Sequence variation in a minibinder against a Halobacteriales nuclease family protein

The starting design is a 74-residue minibinder that lays its third strand alongside a strand of its target, a bifunctional nuclease family protein from Halobacteriales. All structures and binding effects described here are computed, not measured.

Target sequence: MEHEATVEGVGIGVSEEGPGAPVVILEARERLIPIFISTDQAQSMQLAIKGEPFERPLTHDLFVEMVAEFGAAIDRVRIDDLSDGTFYAKIDMEQYHGGERKQAVFDARPSDGIALALRVDCPLIVTDEVIDEAGRPPEAFEAEDDPAGEEPFGEDDPFGDDPF

Starting binder sequence: SPYRVFYSVDQALEALLRWVREGAEQGEEFPMIFRASEEEAERFFRELQARLSPEERRRLSELEGKRFQFFILL

Co-folded model of the target and the binder:
Amino acid sequence: MEHEATVEGVGIGVSEEGPGAPVVILEARERLIPIFISTDQAQSMQLAIKGEPFERPLTHDLFVEMVAEFGAAIDRVRIDDLSDGTFYAKIDMEQYHGGERKQAVFDARPSDGIALALRVDCPLIVTDEVIDEAGRPPEAFEAEDDPAGEEPFGEDDPFGDDPF
Amino acid sequence: SPYRVFYSVDQALEALLRWVREGAEQGEEFPMIFRASEEEAERFFRELQARLSPEERRRLSELEGKRFQFFILL
Repeated sequence: MEHEATVEGVGIGVSEEGPGAPVVILEARERLIPIFISTDQAQSMQLAIKGEPFERPLTHDLFVEMVAEFGAAIDRVRIDDLSDGTFYAKIDMEQYHGGERKQAVFDARPSDGIALALRVDCPLIVTDEVIDEAGRPPEAFEAEDDPAGEEPFGEDDPFGDDPF
Repeated sequence: SPYRVFYSVDQALEALLRWVREGAEQGEEFPMIFRASEEEAERFFRELQARLSPEERRRLSELEGKRFQFFILL
């Protein structure tokens, strides 16, 4: 089964040695899905999320412009496989040419798919198979919300009221 | 239910240190998010490295990717 995902944010993992690898965090079916990415991929996603001014096209900005110029559209991005620790994605596309509509599917890295989805605001999809294998339940976070007087910032938490 | 999210270096650091010292031995998981500026993240890492003992550092290393998953979102 397929579920729509949101991008919770881009950042870094924490390790005992200090800063870990860059990461994008998705939420689908009430699970968090961390996907480790490169620094350049994180930068591309972060620029799209923050809506920063366009001085010179990044590669993903150029791709979006080219797709539109040739009468095509990105319909959705699907993260539909996880094998040996590697996530796989598909980009579902359509093109209009001479009044005809064609559909195509491209294999992509999740990082490229997500960066494009953030720019064109298309649905981002995650399958049950991926969520079951990689998803973290909210109950794990609630266990760290120990009632020992440490309140999470849930009431002030823009996460609940602010999609960022 | 909302996820546990921290917005303060001091609160995020205290929560992690308390977990490594107490909660980890009780089998508790540590999947937390700290929403921070780059400056706050740099301070967090500097202070964390200064305050982790060798034993606590080993414990984090053993649990990384298992019960220890902590992310700083920028």

Binder residues Phe70, Ile72 and Leu74 pair through backbone hydrogen bonds with target Val14, Ile12 and Val10, while Phe71 and Leu73 cover a hydrophobic surface. The binder's second and third helices meet the acidic target loop around Glu16. Below, target residues are always labelled as such, and all others belong to the binder. Each mutant is compared with the parent sequence, meaning the best design so far.

1. In E28W/L74R, the original Glu28 has no lasting target contact, while the backbone of the terminal Leu74 hydrogen-bonds to target Val10 and Gln46. Applied to this binder, the pair is predicted to be detrimental to binding, and the parent is kept. Trp28 meets target Phe141, and Arg74 keeps the bond to target Val10 but lies near target Lys50. The binder shifts, losing the salt bridge from Glu29 to target Arg136. Repulsion between arginine and lysine may contribute.

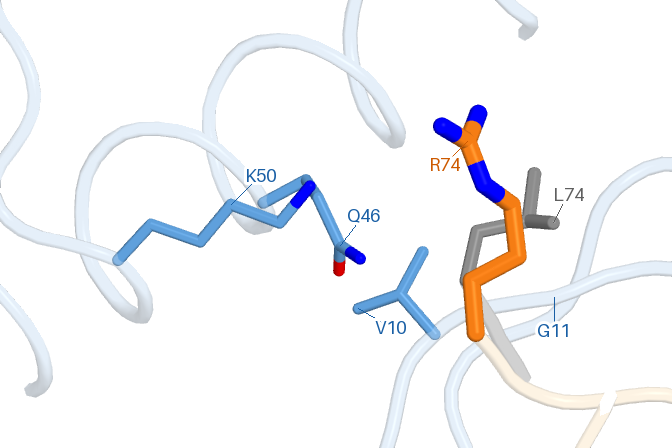
L74R beside target Val10, Gln46 and Lys50, with the old side chain gray, the new one orange and target residues blue. Dashes in these pictures mark polar contacts in a single prediction; only those that persist from model to model count as bonds in the text.

2. F70G removes a ring in the third strand that rests against target Val14. Carrying it, the binder is predicted to form a far weaker interaction than the parent sequence, which stays. The mutant cannot be placed reliably on the target. In this parent, the ring may help seat a strand that glycine leaves more flexible.

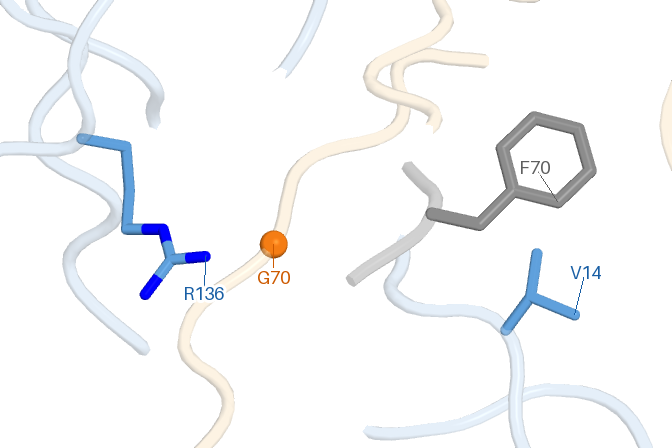
F70G laid onto the parent's pose, with target Val14 and Arg136.

3. L74R now appears alone, replacing the leucine whose backbone bonds to target Val10 and Gln46. Put simply, it is expected to make the binder stick far less tightly, and it is dropped. No dependable bound arrangement emerges. A positive charge near target Lys50 is again a plausible cause, and the milder loss in the first mutant suggests that Trp28 partly compensates there.

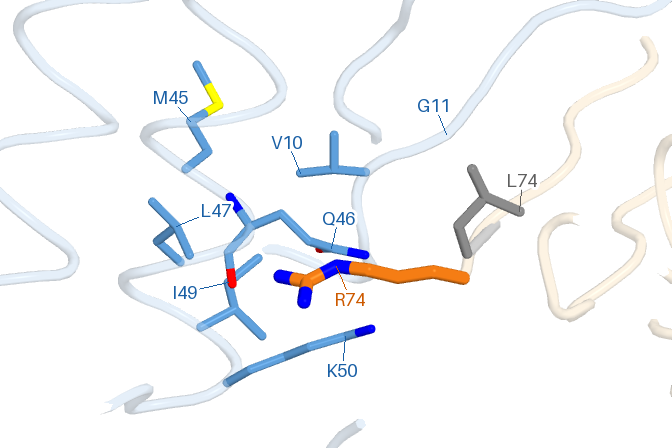
L74R laid onto the parent's pose, with target Val10, Gln46, Ile49 and Lys50.

4. S1R/R57N changes Ser1, which has no steady partner, and Arg57 in the third helix, which lies against target Glu16 and bonds to its backbone. The pair is predicted to be highly detrimental to binding and is not retained. The mutant's position on the target is uncertain. Losing a long, positive side chain beside the acidic loop may be responsible, although neither mutation is tested alone.

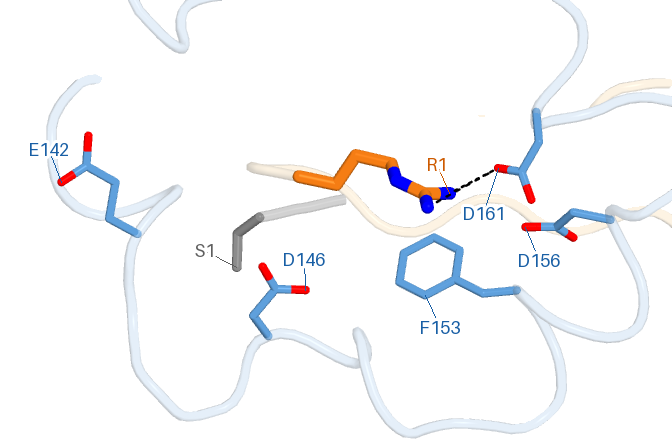
S1R with target Glu142, Asp146, Phe153, Asp156 and Asp161.

5. P31N/S61R replaces Pro31 in the second strand, which touches target Ala140, and Ser61 in the third helix, which touches target Glu16. With both mutations, the modelled interaction is stronger than the parent's, and this mutant becomes the parent sequence. Asn31 hydrogen-bonds to target Arg136, Arg61 forms a salt bridge with target Glu16, and Glu64 leaves target Ser15 as the binder moves. Charge pairing could explain the gain, as could removing proline from a strand.

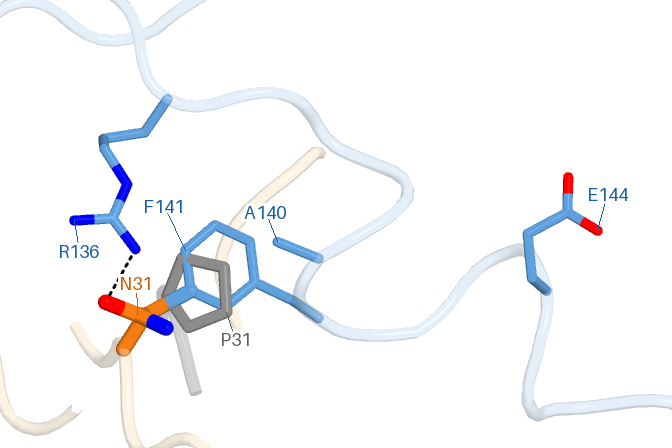
P31N with target Arg136, Ala140, Phe141 and Glu144.

6. F45R alters a second-helix residue that nestles among target Ile12, Val14, Gly18 and Pro19. The binder is predicted to stick far less tightly, so Phe45 stays. Arg45 finds no stable partner, and the repositioned binder loses hydrogen bonds from Asn31, Gln49 and Arg57, despite new contacts at Ser1 and Gln11. This nonpolar patch probably suits an aromatic ring much better than a charge.

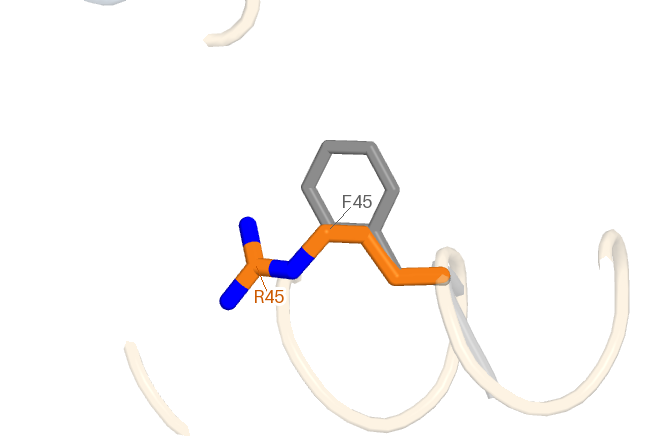
F45R, with the parent binder laid onto the mutant's pose.

7. Q49R/F71Y changes Gln49 in the second helix, now bonded to the backbone of target Glu16, and Phe71, which covers target Gly13, Val23, Ile25, Pro34 and Phe36. The combination is predicted to be detrimental to binding and is set aside. Tyr71 touches the same residues, but Arg49 loses its hold, and Glu29 and Asn31 lose their bonds to target Arg136. The cost may come from these lost bonds or from placing a hydroxyl in a hydrophobic site.

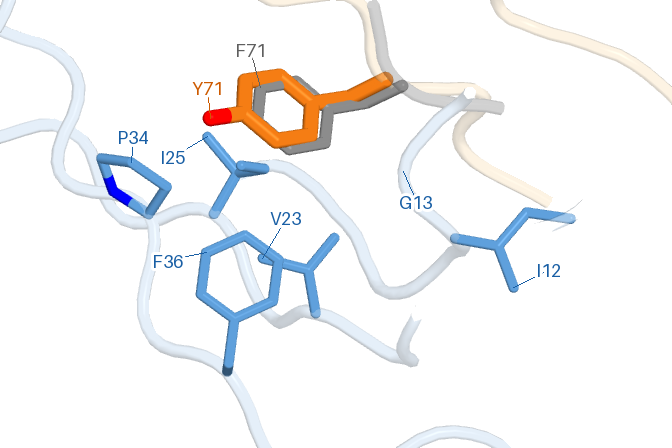
F71Y with target Gly13, Val23, Ile25, Pro34 and Phe36.

8. E14R/N31H replaces Glu14 in the first helix, which makes no regular contact, and Asn31, which hydrogen-bonds to target Arg136. The computed interaction roughly matches that of the parent sequence, which is retained. Arg14 reaches target Gly154 and His31 leans on target Arg136, while Arg35 loses its bond to the backbone of target Glu8. Gains and losses may cancel.

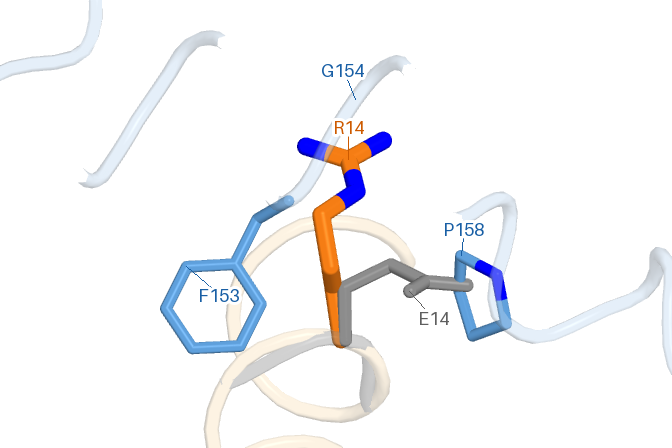
E14R with target Phe153, Gly154 and Pro158, the parent binder laid onto the mutant's pose.

9. Y3M/F70W changes Tyr3 in the first strand, which touches target Leu32, and Phe70, which pairs with and rests on target Val14. This mutant is expected to stick less tightly and is discarded. Met3 gains backbone bonds to target Pro137 and Glu139, and Trp70 spreads over target Ile12, Gly13, Val14 and Pro19. However, Phe44 and Phe45 lose target Val14, and Phe45 also loses target Ile12. The larger ring seems to compete with the binder's own helix for this surface.

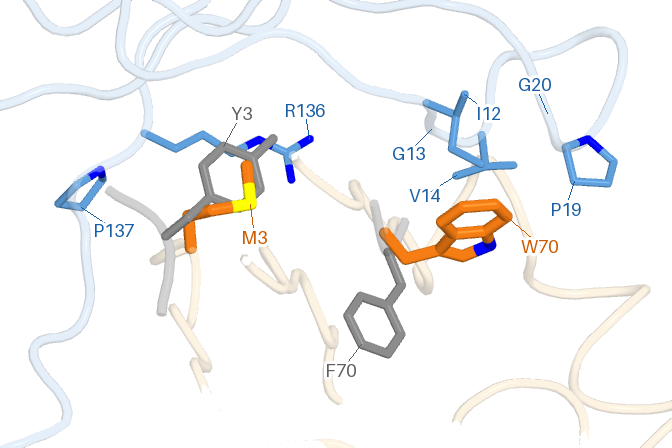
Y3M/F70W with target Ile12, Val14, Pro19, Arg136 and Pro137, the parent binder laid onto the mutant's pose.

10. E29Q/Q49P/E64Q replaces Glu29, a loop residue salt-bridged to target Arg136; Gln49, bonded to the backbone of target Glu16; and Glu64, a loop residue grazing target Ser15. Together the mutations are predicted to be beneficial for binding, and all are carried forward. The binder shifts, Gln29 and Pro49 have no steady partners, and Gln64 only brushes target Val14 and Ser15. These contacts do not explain the gain, though shedding negative charge may help against so acidic a target.

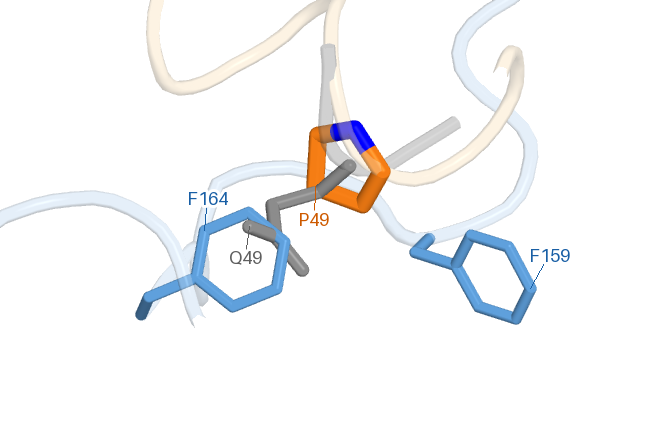
Q49P with target Phe159 and Phe164, the parent binder laid onto the mutant's pose.

11. Q64E/F70G restores glutamate where Gln64 skims target Val14 and Ser15, and removes the Phe70 ring from target Val14. Carrying both, the binder forms a stronger predicted interaction and becomes the parent sequence. Glu64 hydrogen-bonds to target Ser15 and the backbone of target Glu16, while Gly70 preserves the strand pairing. As the binder resettles, Ser1 and Pro2 engage target Arg136, Pro137 and Glu139, although Gln69 loses its bond to target Arg136. The contrast with the second mutant suggests that glycine is acceptable here when other contacts hold the binder in place.

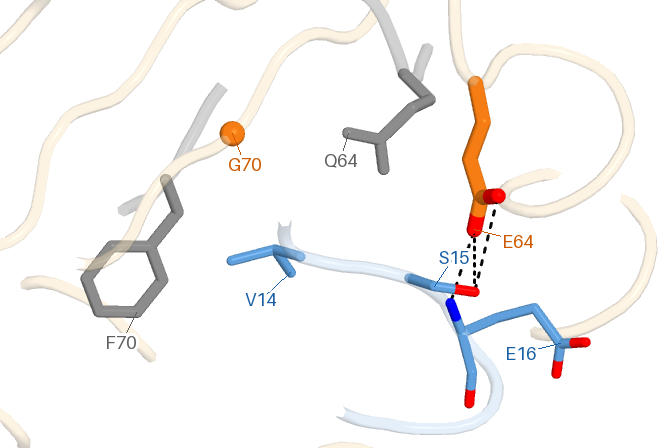
Q64E/F70G with target Val14, Ser15 and Glu16.

12. S1I/Q11R changes Ser1, whose backbone bonds to target Arg136, and Gln11 in the first helix, which just reaches target Asp146. The binder is expected to stick about as before, and the parent stands. Ile1 keeps the backbone bond, Arg11 forms a salt bridge with target Glu142, and Val5 pairs with target Glu139. The added contacts bring no clear benefit, perhaps because exposed salt bridges compete with water.

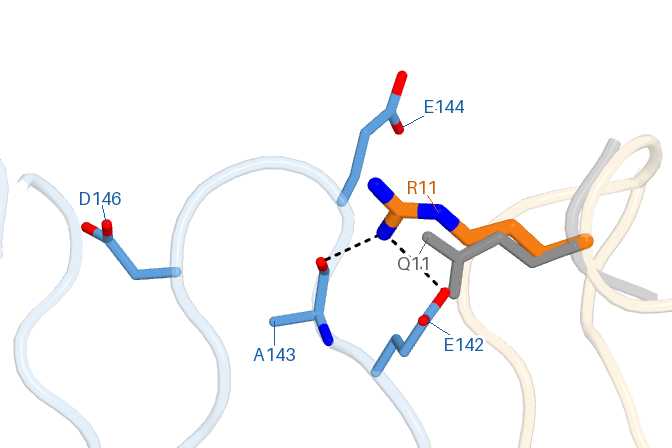
Q11R with target Glu142, Ala143, Glu144 and Asp146.

13. P49Q returns glutamine to the second helix, where proline makes only glancing contact with target Glu16. Applied to this binder, it is predicted to be beneficial for binding and is kept. Gln49 hydrogen-bonds to the backbone of target Glu16 and Glu17, and elsewhere Val5 pairs with target Glu139 and Phe141. Glutamine probably helps by donating hydrogen bonds that proline cannot, and by fitting a helix better.

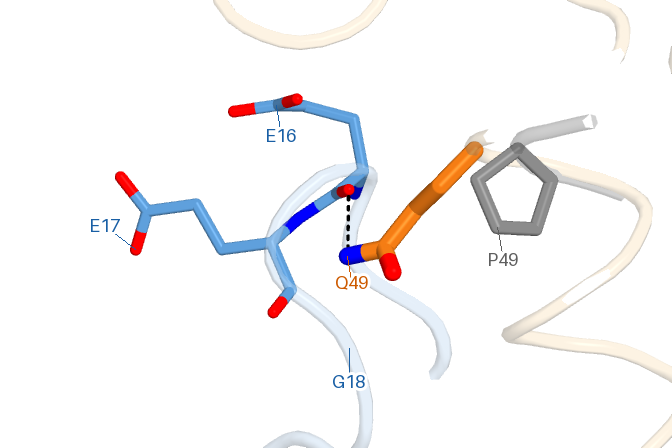
P49Q with target Glu16, Glu17 and Gly18.

14. F34Q/L60H/Q69F replaces Phe34 in the second strand, which has no persistent target contact; Leu60 in the third helix, against target Glu16; and Gln69 in the third strand, grazing target Phe36 and Arg136. The computed interaction is far weaker than that of the parent sequence, which remains. With no trustworthy placement, contacts cannot identify the cause. One possibility is that Phe34 and Leu60 support the binder's own fold.

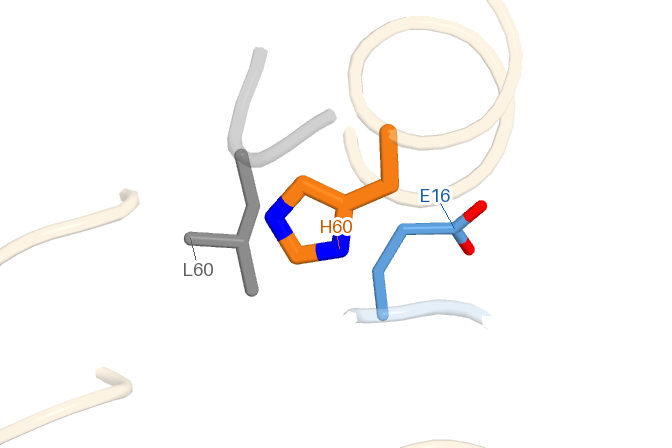
L60H laid onto the parent's pose, with target Glu16.

15. R61A/F71L changes Arg61, salt-bridged to target Glu16, and Phe71, seated on target Gly13, Val23, Ile25, Pro34 and Phe36. Put simply, the pair is predicted to make the binder stick far less tightly, and it is rejected. Ala61 still touches target Glu16 but cannot pair with its charge, and Leu71 reaches only target Ile25. Arg57 also loses its salt bridge to target Glu16. Both the underfilled hydrophobic site and the lost charge pairing probably contribute.

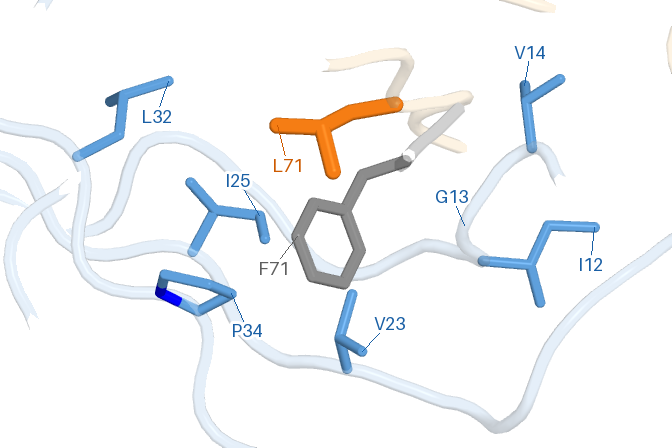
F71L with target Gly13, Val23, Ile25, Leu32 and Pro34.

16. V5I/Q11A alters Val5 in the first strand, which touches target Pro138 and pairs with target Glu139 and Phe141, and Gln11, now resting on target Phe141. The mutations are predicted to be neutral for binding and are not adopted. Ile5 reproduces valine's contacts, as suits a similar branched side chain, while Ala11 loses touch with the target. Position 11 therefore seems to contribute little.

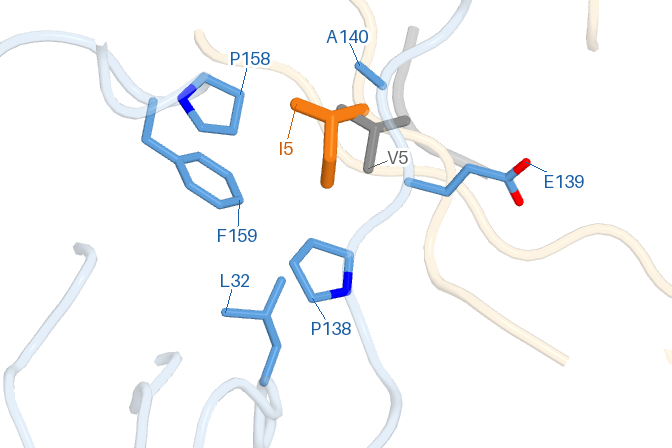
V5I with target Leu32, Pro138, Glu139 and Ala140.

The best design overall is mutant 13, which differs from the start by E29Q/P31N/S61R/F70G and is predicted to bind far better.

Final binder sequence: SPYRVFYSVDQALEALLRWVREGAEQGEQFNMIFRASEEEAERFFRELQARLSPEERRRLRELEGKRFQGFILL

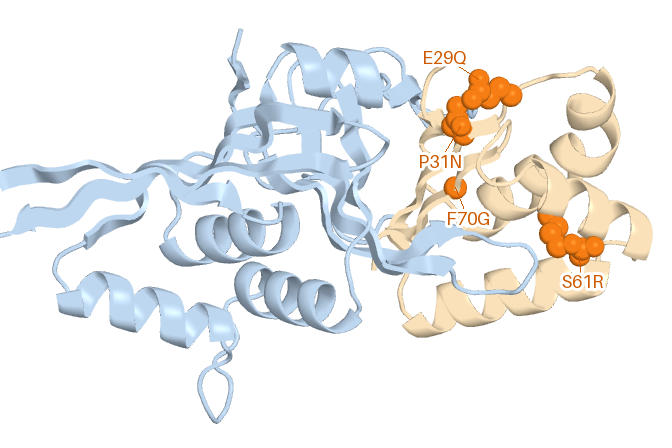
The final complex, with the target pale blue, the binder pale orange and side chains that differ from the start as orange spheres.

The predictions favor a binder that pairs backbones with this target in two places: Gly70, Ile72 and Leu74 along target Val10 to Val14, and Tyr3 and Val5 along target Pro137 to Phe141. They favor phenylalanine at positions 45 and 71 to cover the neighbouring hydrophobic patches, supported by Phe44, Phe68 and Leu73. Around target Glu16, the preferred set is arginine at 57 and 61 for charge pairing, with Gln49 and Glu64 for hydrogen bonding, although only Gln49 is tested in isolation.

The predictions argue against arginine at 45 or 74 and, from combined mutations only, against tyrosine or leucine at 71, tryptophan at 70 and polar replacements at 34 and 60. Positions 11 and 14 appear tolerant. Glycine at 70 is favored only in a supporting sequence, so its effect in one parent should not be assumed in another.